# Side-chain substitutions in a nanobody against a K Homology domain-containing protein

The target is a K Homology domain-containing protein from Euteleostomi: MILTLLCFFSFVSAGLDASAQTTSHELTIPNDLIGCIIGRQGAKINEIRQMSGAQIKIANPVEGSTDRQVTITGSAASISLAQYLINVRLSSETGGMGSS

The starting nanobody, numbered sequentially along its chain, is: QVQLQESGGGLVQAGGSLRLSCAASGNNSNIDVWGWYRQAPGKERELVAGIFRSGNTLYADSVKGRFTISRDNAKNTVYLQMNSLKPEDTAVYYCAVLRRSQPEGGELKPYWGQGTQVTVSS

Backbone model:
């Protein structure tokens, strides 16, 4: 089962918010893929935070769940870039065995 | 490695304009995203504008319509044209690129400039 990401409530938070407005976007990511988002010692998630400017929270594991909640908080632009970066990493993990 | 050098910052009166430049040198192949970020005193760094290899752009809502990101591939330079500047735009502005380790795959890795100060006086 490759991810079927619900990336597409794209329009709604685009109101005219000239100052300091932030929103949150939630993702659900399979447990066996969350490690590629975090990276060793959190290195990859920290890169995503730095590049996007978004706050990114990965919920603790929940017994009985096969998924982790990931919450992205920030401006619409920051959320969009964070989502892009997450998708790139997920595509790398699902695209093949020979990473290069 | 890629090295980034920002220029064009300075002091300007509200309503004025500045053009920031960021020249990339070294290994600047396989760049997916060019970005401008800013950090004001007491605030976290925020994305101001980004441009993808496809040409698609992103802007923070606070700068949309006033700032324009562009790039000149022949000079390996990305620009931020900042018009109608406000005191709220005062910050250190950082250039960044995301570069892949290989042409059609590999890890995306960020590279950052040292930053340039923009101060908008009222």

Nothing here is measured at the bench: all structures and all effects on binding are computed predictions.

## Trial 1

The binder changes from Y to R at position 59, R to K at position 100 and S to R at position 101. Predicted affinity is essentially unchanged, and the starting design stays. In CDR3, R100 rests against target V88, whereas K100 finds no lasting partner; neither residue at 101 has one. Position 59, in CDR2, grazes target A77 either way. The arginine's contact with V88 therefore appears dispensable.

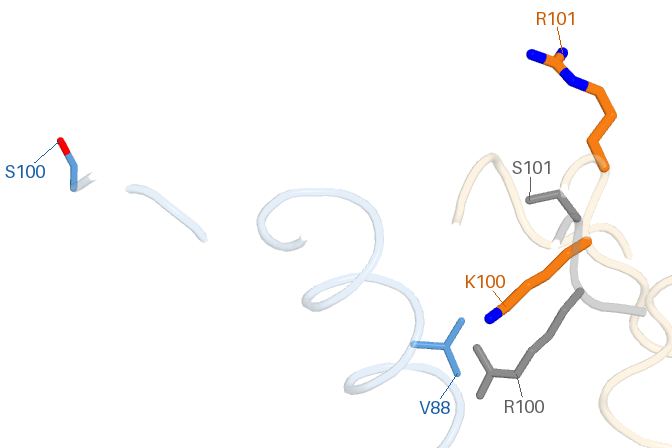
R to K at position 100 and S to R at position 101, with old side chains in gray, new ones in orange, and target V88 and S100 in blue. Only one of the repeated predictions is pictured each time, with dashes for its possible hydrogen bonds; the description keeps to bonds found in a majority of the models.

## Trial 2

D to L at position 32 and Q to E at position 102 bring a predicted gain, and both are carried forward. In CDR1, D32 only brushes target Y84, while L32 also reaches V88. Position 102 has no steady contact before or after. The pose shifts, letting binder R100 hydrogen-bond to target S92 and binder L108 lie against target R89. Leucine plausibly suits the aromatic and aliphatic surface better than a carboxylate, although its effect is not isolated.

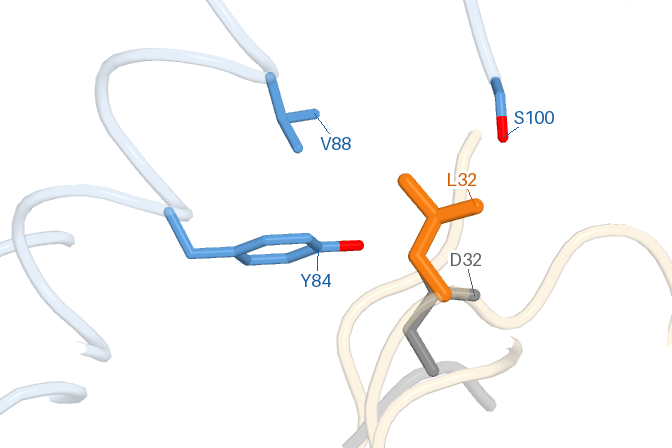
D to L at position 32, with target Y84, V88 and S100.

## Trial 3

With L to F at position 32, F to T at position 52 and L to R at position 108, predicted affinity falls. In the best design so far, F52 in CDR2 covers target L81 and Y84, L108 meets target V88 and R89, and L32 makes only light contact. The variant cannot be placed reliably, so lost hydrophobic packing is a reasonable but unconfirmed explanation.

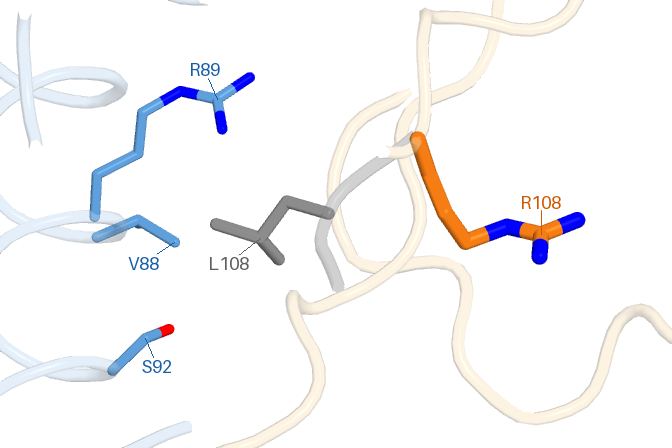
L to R at position 108, laid onto the earlier pose, with target V88, R89 and S92.

## Trial 4

Three CDR2 substitutions, F to A at position 52, R to G at position 53 and L to I at position 58, give a large predicted loss. Beforehand, F52 and L58 share target L81, while R53 only skims target S100. No dependable pose emerges afterward. Alanine cannot fill the space of a phenyl ring, which makes position 52 a likely contributor.

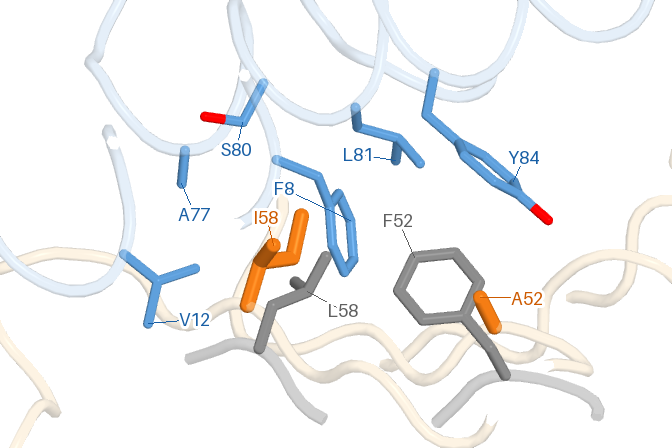
L to I at position 58 and F to A at position 52, with target residues including A77, L81 and Y84.

## Trial 5

L to Q at position 98 and L to M at position 108 are predicted to destabilize the complex greatly. Both leucines belong to CDR3: L98 lies against target M51, and L108 against target V88 and R89. The variant's contacts are uncertain. Methionine remains nonpolar, but glutamine brings an amide that may be costly to bury beside M51.

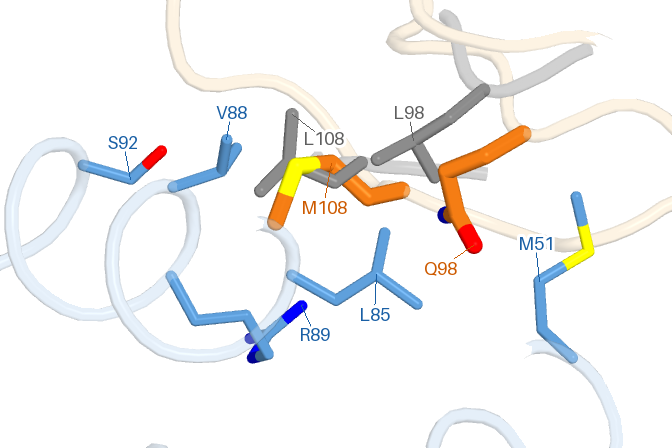
L to M at position 108 and L to Q at position 98, with target M51, L85, V88, R89 and S92.

## Trial 6

A variant with F to W at position 52, R to F at position 53 and Y to R at position 59 comes out far behind in the prediction. Of the original residues, only F52 is firmly engaged, against target L81 and Y84. The variant has no well-defined binding mode. The larger indole may fit poorly, though the other substitutions could contribute.

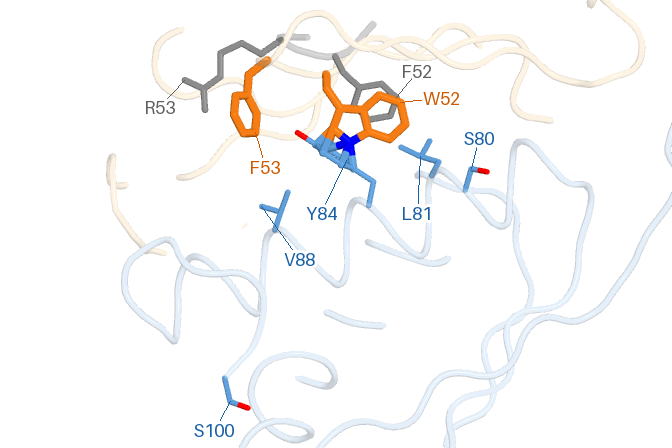
F to W at position 52 and R to F at position 53, with target S80, L81, Y84, V88 and S100.

## Trial 7

The substitutions are L to I at position 58, E to G at position 104 and E to D at position 107. Predicted affinity rises, and this becomes the best design so far. Position 58 trades target L81 for A77, and position 104 still has no steady partner. The shorter D107 only grazes target K44, with which E107 forms a salt bridge. Elsewhere, binder L32 settles against target Y84 and binder L98 gains target L85. Better nonpolar packing may outweigh the lost ion pair.

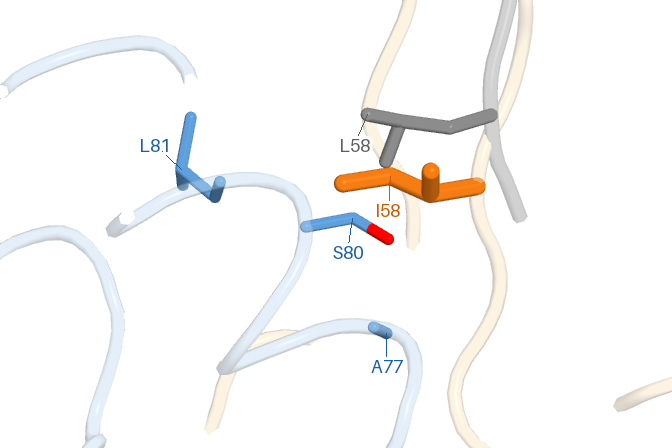
L to I at position 58, with target A77, S80 and L81.

## Trial 8

Combining Y to S at position 59, G to D at position 106 and P to L at position 110 gives a design that underperforms in silico. Where G106 merely brushes target S92, D106 forms a salt bridge with target K44 and a backbone hydrogen bond to R89. Positions 59 and 110 keep their target partners, A77 and M51. Binder V33 and I58 also gain packing, against target M51 and L81 respectively. These contacts do not explain the loss.

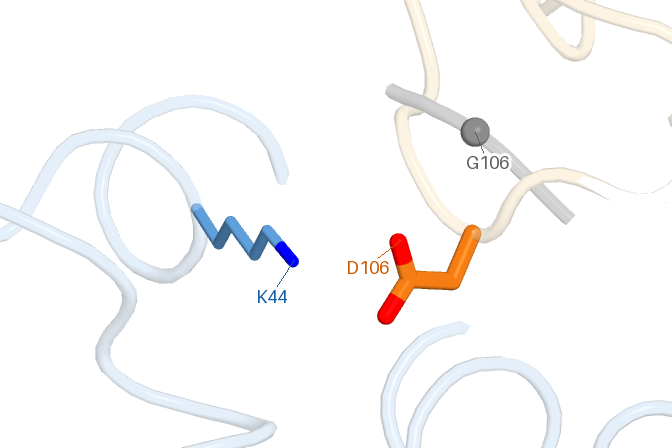
G to D at position 106, with the old binder laid onto the new pose beside target K44.

## Trial 9

Predicted affinity falls steeply with F to R at position 52, G to P at position 106 and L to V at position 108. F52 had covered target L81 and Y84, and L108 target V88; the new side chains cannot be located with confidence. A charge on the nonpolar patch, a stiffer CDR3 and valine's shorter reach are all possible causes.

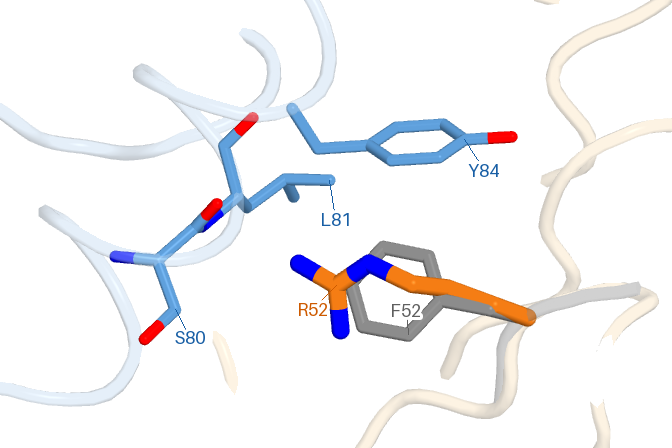
F to R at position 52, laid onto the earlier pose, with target S80, L81 and Y84.

## Trial 10

F to W at position 52 and L to F at position 108 produce a large predicted loss. W52 retains the packing against target L81 and Y84. F108 exchanges leucine's contact with target V88 for I48 and R89, and makes a backbone hydrogen bond to target K44. The contacts alone do not account for the result, though the bulkier rings may match the surface less well.

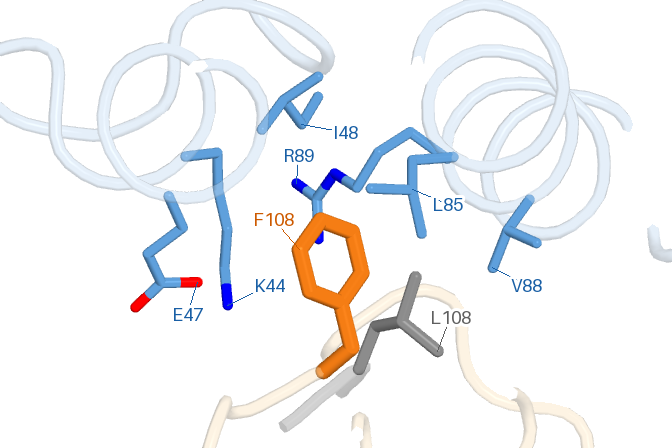
L to F at position 108, with target K44, E47, I48, L85, V88 and R89.

## Trial 11

The binder takes V to T at position 33, F to Q at position 52 and G to L at position 106, and underperforms badly in silico. In the best design so far, V33 and F52 both press on target L81 and Y84, while G106 skims target S92. The variant's placement is unresolved. Making both packing residues more polar probably suits this patch poorly.

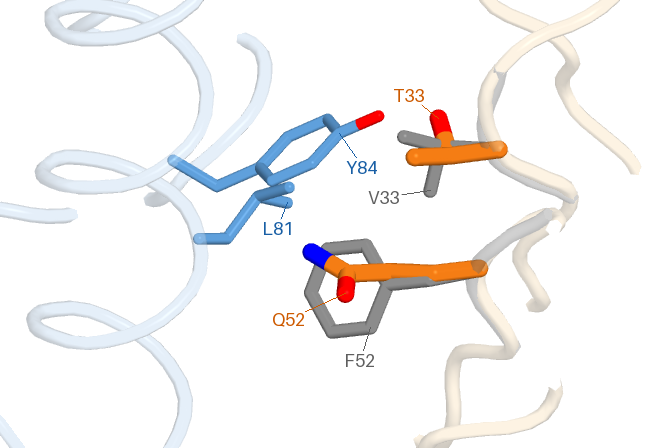
F to Q at position 52 and V to T at position 33, laid onto the earlier pose, with target L81 and Y84.

## Trial 12

V to P at position 33, I to V at position 58 and P to D at position 110 are predicted to destabilize the complex severely. The original residues meet target L81 and Y84, A77, and M51, respectively, and no trustworthy pose remains after the change. Proline may distort the CDR1 backbone, and aspartate would place a charge against a nonpolar methionine.

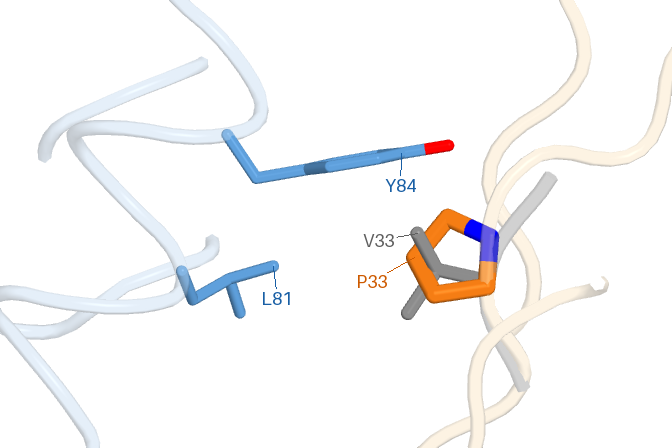
V to P at position 33, laid onto the earlier pose, with target L81 and Y84.

## Trial 13

Pairing L to I at position 32 with F to W at position 52 leaves the design far behind in the prediction. L32 and F52 share target Y84, extending to V88 and L81 respectively. The replacements yield no reliable arrangement. Since both are hydrophobic, shape seems to matter here as well as polarity.

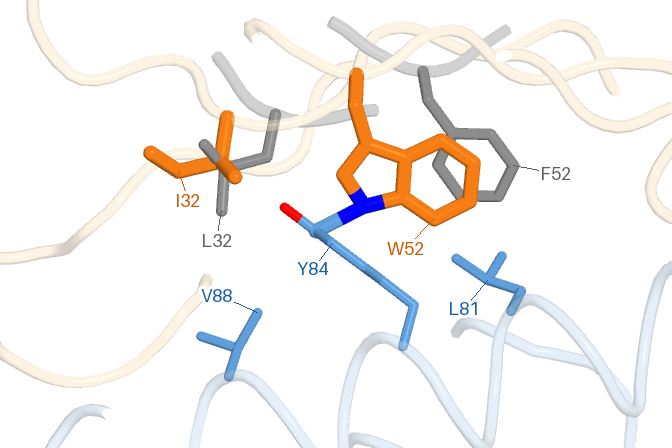
F to W at position 52 and L to I at position 32, with target L81, Y84 and V88.

## Trial 14

The substitutions are Y to D at position 59, D to R at position 107 and L to F at position 108. Predicted affinity falls sharply. Position 59 still grazes target A77. R107 lightly touches target K44 and R89, where like charges may repel, and F108 keeps target V88 while adding R89. Binder I58 gains target L81, but binder L32 loses its packing against target Y84 and V88, which may be part of the cost.

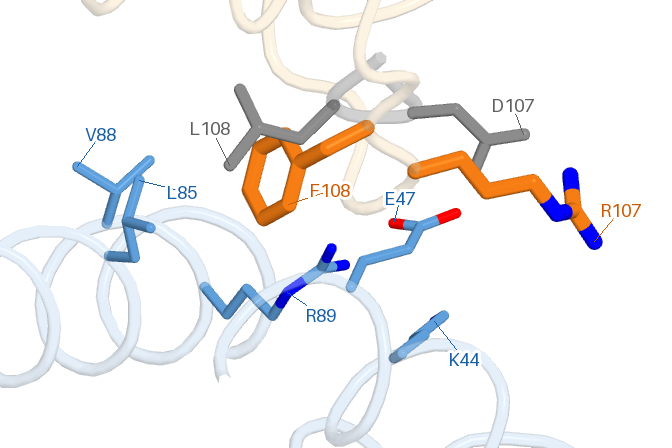
L to F at position 108 and D to R at position 107, with target K44, E47, L85, V88 and R89.

## Trial 15

With V to F at position 33 and L to I at position 98, the variant outperforms the best design so far in silico and replaces it. F33 rests on target L81 alone, where valine also reaches Y84. I98 keeps leucine's target partners, M51 and L85. No new partner explains the gain; the side chains may simply fill the available space better.

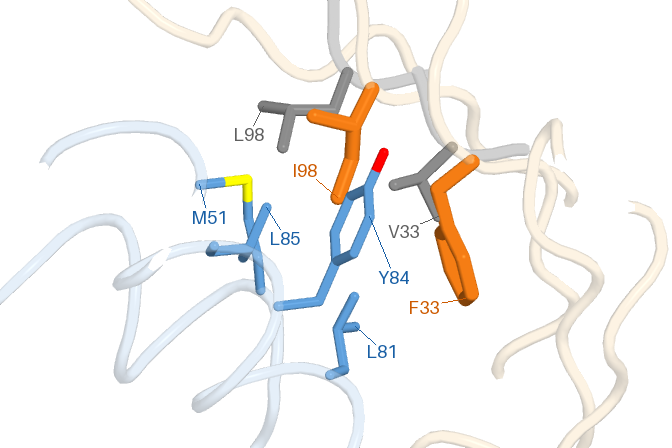
L to I at position 98 and V to F at position 33, with target M51, L81, Y84 and L85.

## Trial 16

F to W at position 52 and P to T at position 110 lead to a heavy predicted loss. Before the change, F52 lies on target L81 and Y84, and P110 on target M51; afterward the binding mode is unclear. Tryptophan again accompanies a loss, but a hydroxyl beside M51 could also be unfavorable.

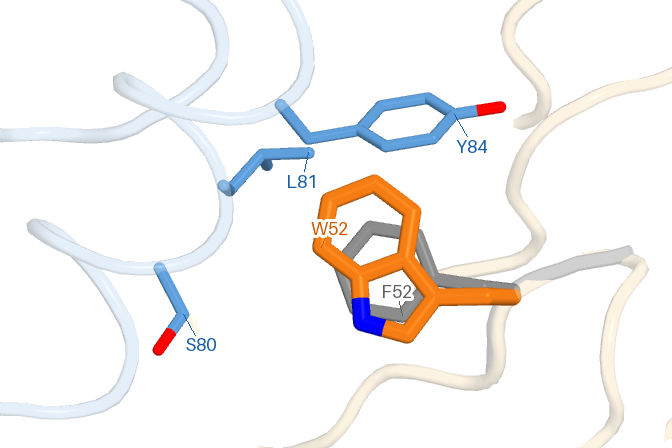
F to W at position 52, laid onto the earlier pose, with target S80, L81 and Y84.

## Trial 17

This trial joins L to I at position 32, F to W at position 52 and R to A at position 100. It comes out far behind in the prediction, without a dependable pose. R100 only brushes target V88 and S92 at this stage, whereas L32 and F52 both engage target Y84. Their replacements suffice for a large predicted loss in trial 13, making them the likelier cause.

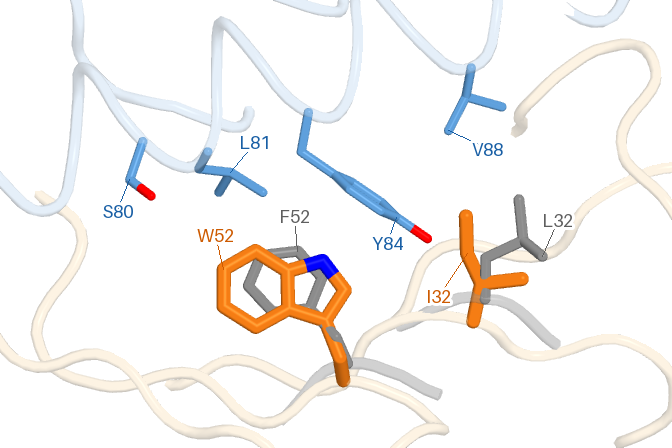
F to W at position 52 and L to I at position 32, with target S80, L81, Y84 and V88.

## Trial 18

L to F at position 32 and L to R at position 108 are predicted to destabilize the complex strongly. L32 covers target Y84 and V88, and L108 spans target L85, V88 and R89. The variant cannot be positioned reliably, but arginine would plausibly bring positive charge close to R89. The pair also appears in trial 3, and here fares poorly even with binder F52 intact.

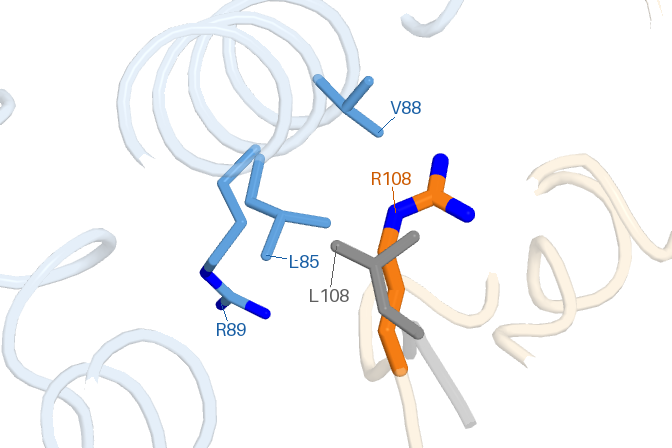
L to R at position 108, with target L85, V88 and R89.

## Trial 19

N to T at position 28, N to L at position 30 and P to M at position 110 are predicted to stabilize the complex, and all are kept. Neither CDR1 position has a steady target contact before or after. M110 lies against target M51 as proline does, while binder L108 gains M51 and gives up target V88. A flexible methionine may let CDR3 repack, though indirect effects from CDR1 cannot be excluded.

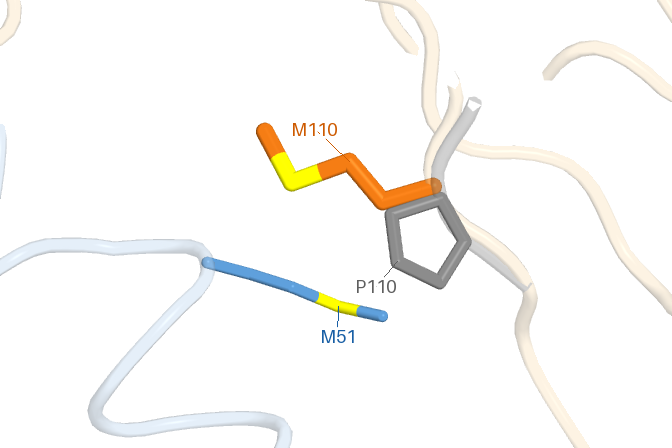
P to M at position 110, with target M51.

## The final design

The design from trial 19 is the best overall, far ahead of the start in the prediction: QVQLQESGGGLVQAGGSLRLSCAASGNTSLILFWGWYRQAPGKERELVAGIFRSGNTIYADSVKGRFTISRDNAKNTVYLQMNSLKPEDTAVYYCAVIRRSEPGGGDLKMYWGQGTQVTVSS

It carries the substitutions of trials 2, 7, 15 and 19, and its interface is modelled with confidence.

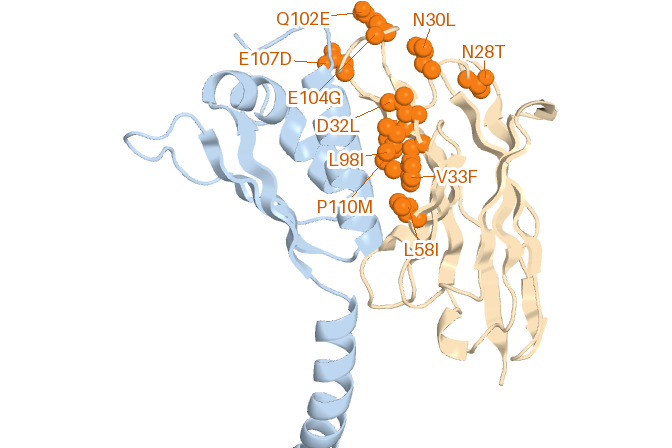
The final complex, with the target in pale blue, the binder in pale orange and side chains that differ from the start as orange spheres.

## What the target asks of a binder

The predictions favor closely fitted nonpolar side chains across the target's helical surface of A77, L81, Y84, L85 and V88. Binder F52 lies on L81 and Y84, supported by L32 and F33 in CDR1, I58 in CDR2 and L47 in the framework. Every variant that replaces F52 loses predicted affinity, whether the replacement is small, polar, charged or larger. Each carries other substitutions too, but the pattern argues for keeping phenylalanine.

Around target M51, the favored arrangement is binder I98, L108 and M110, with framework Y37 hydrogen-bonding to the target backbone. Beside it, target K44 and R89 suit an acidic partner: in the final model, binder D107 forms salt bridges with both, and binder G106 makes a backbone hydrogen bond to R89.

Although the substitutions come in groups, the predictions argue against polar residues at binder positions 33, 52, 98 and 110, arginine at 107 or 108, and phenylalanine at 108. At position 32 they favor leucine over aspartate, isoleucine or phenylalanine. Neither extra bulk nor an extra salt bridge guarantees a predicted gain; the favored binder matches the shape of the hydrophobic surface and keeps an acidic residue at its basic edge.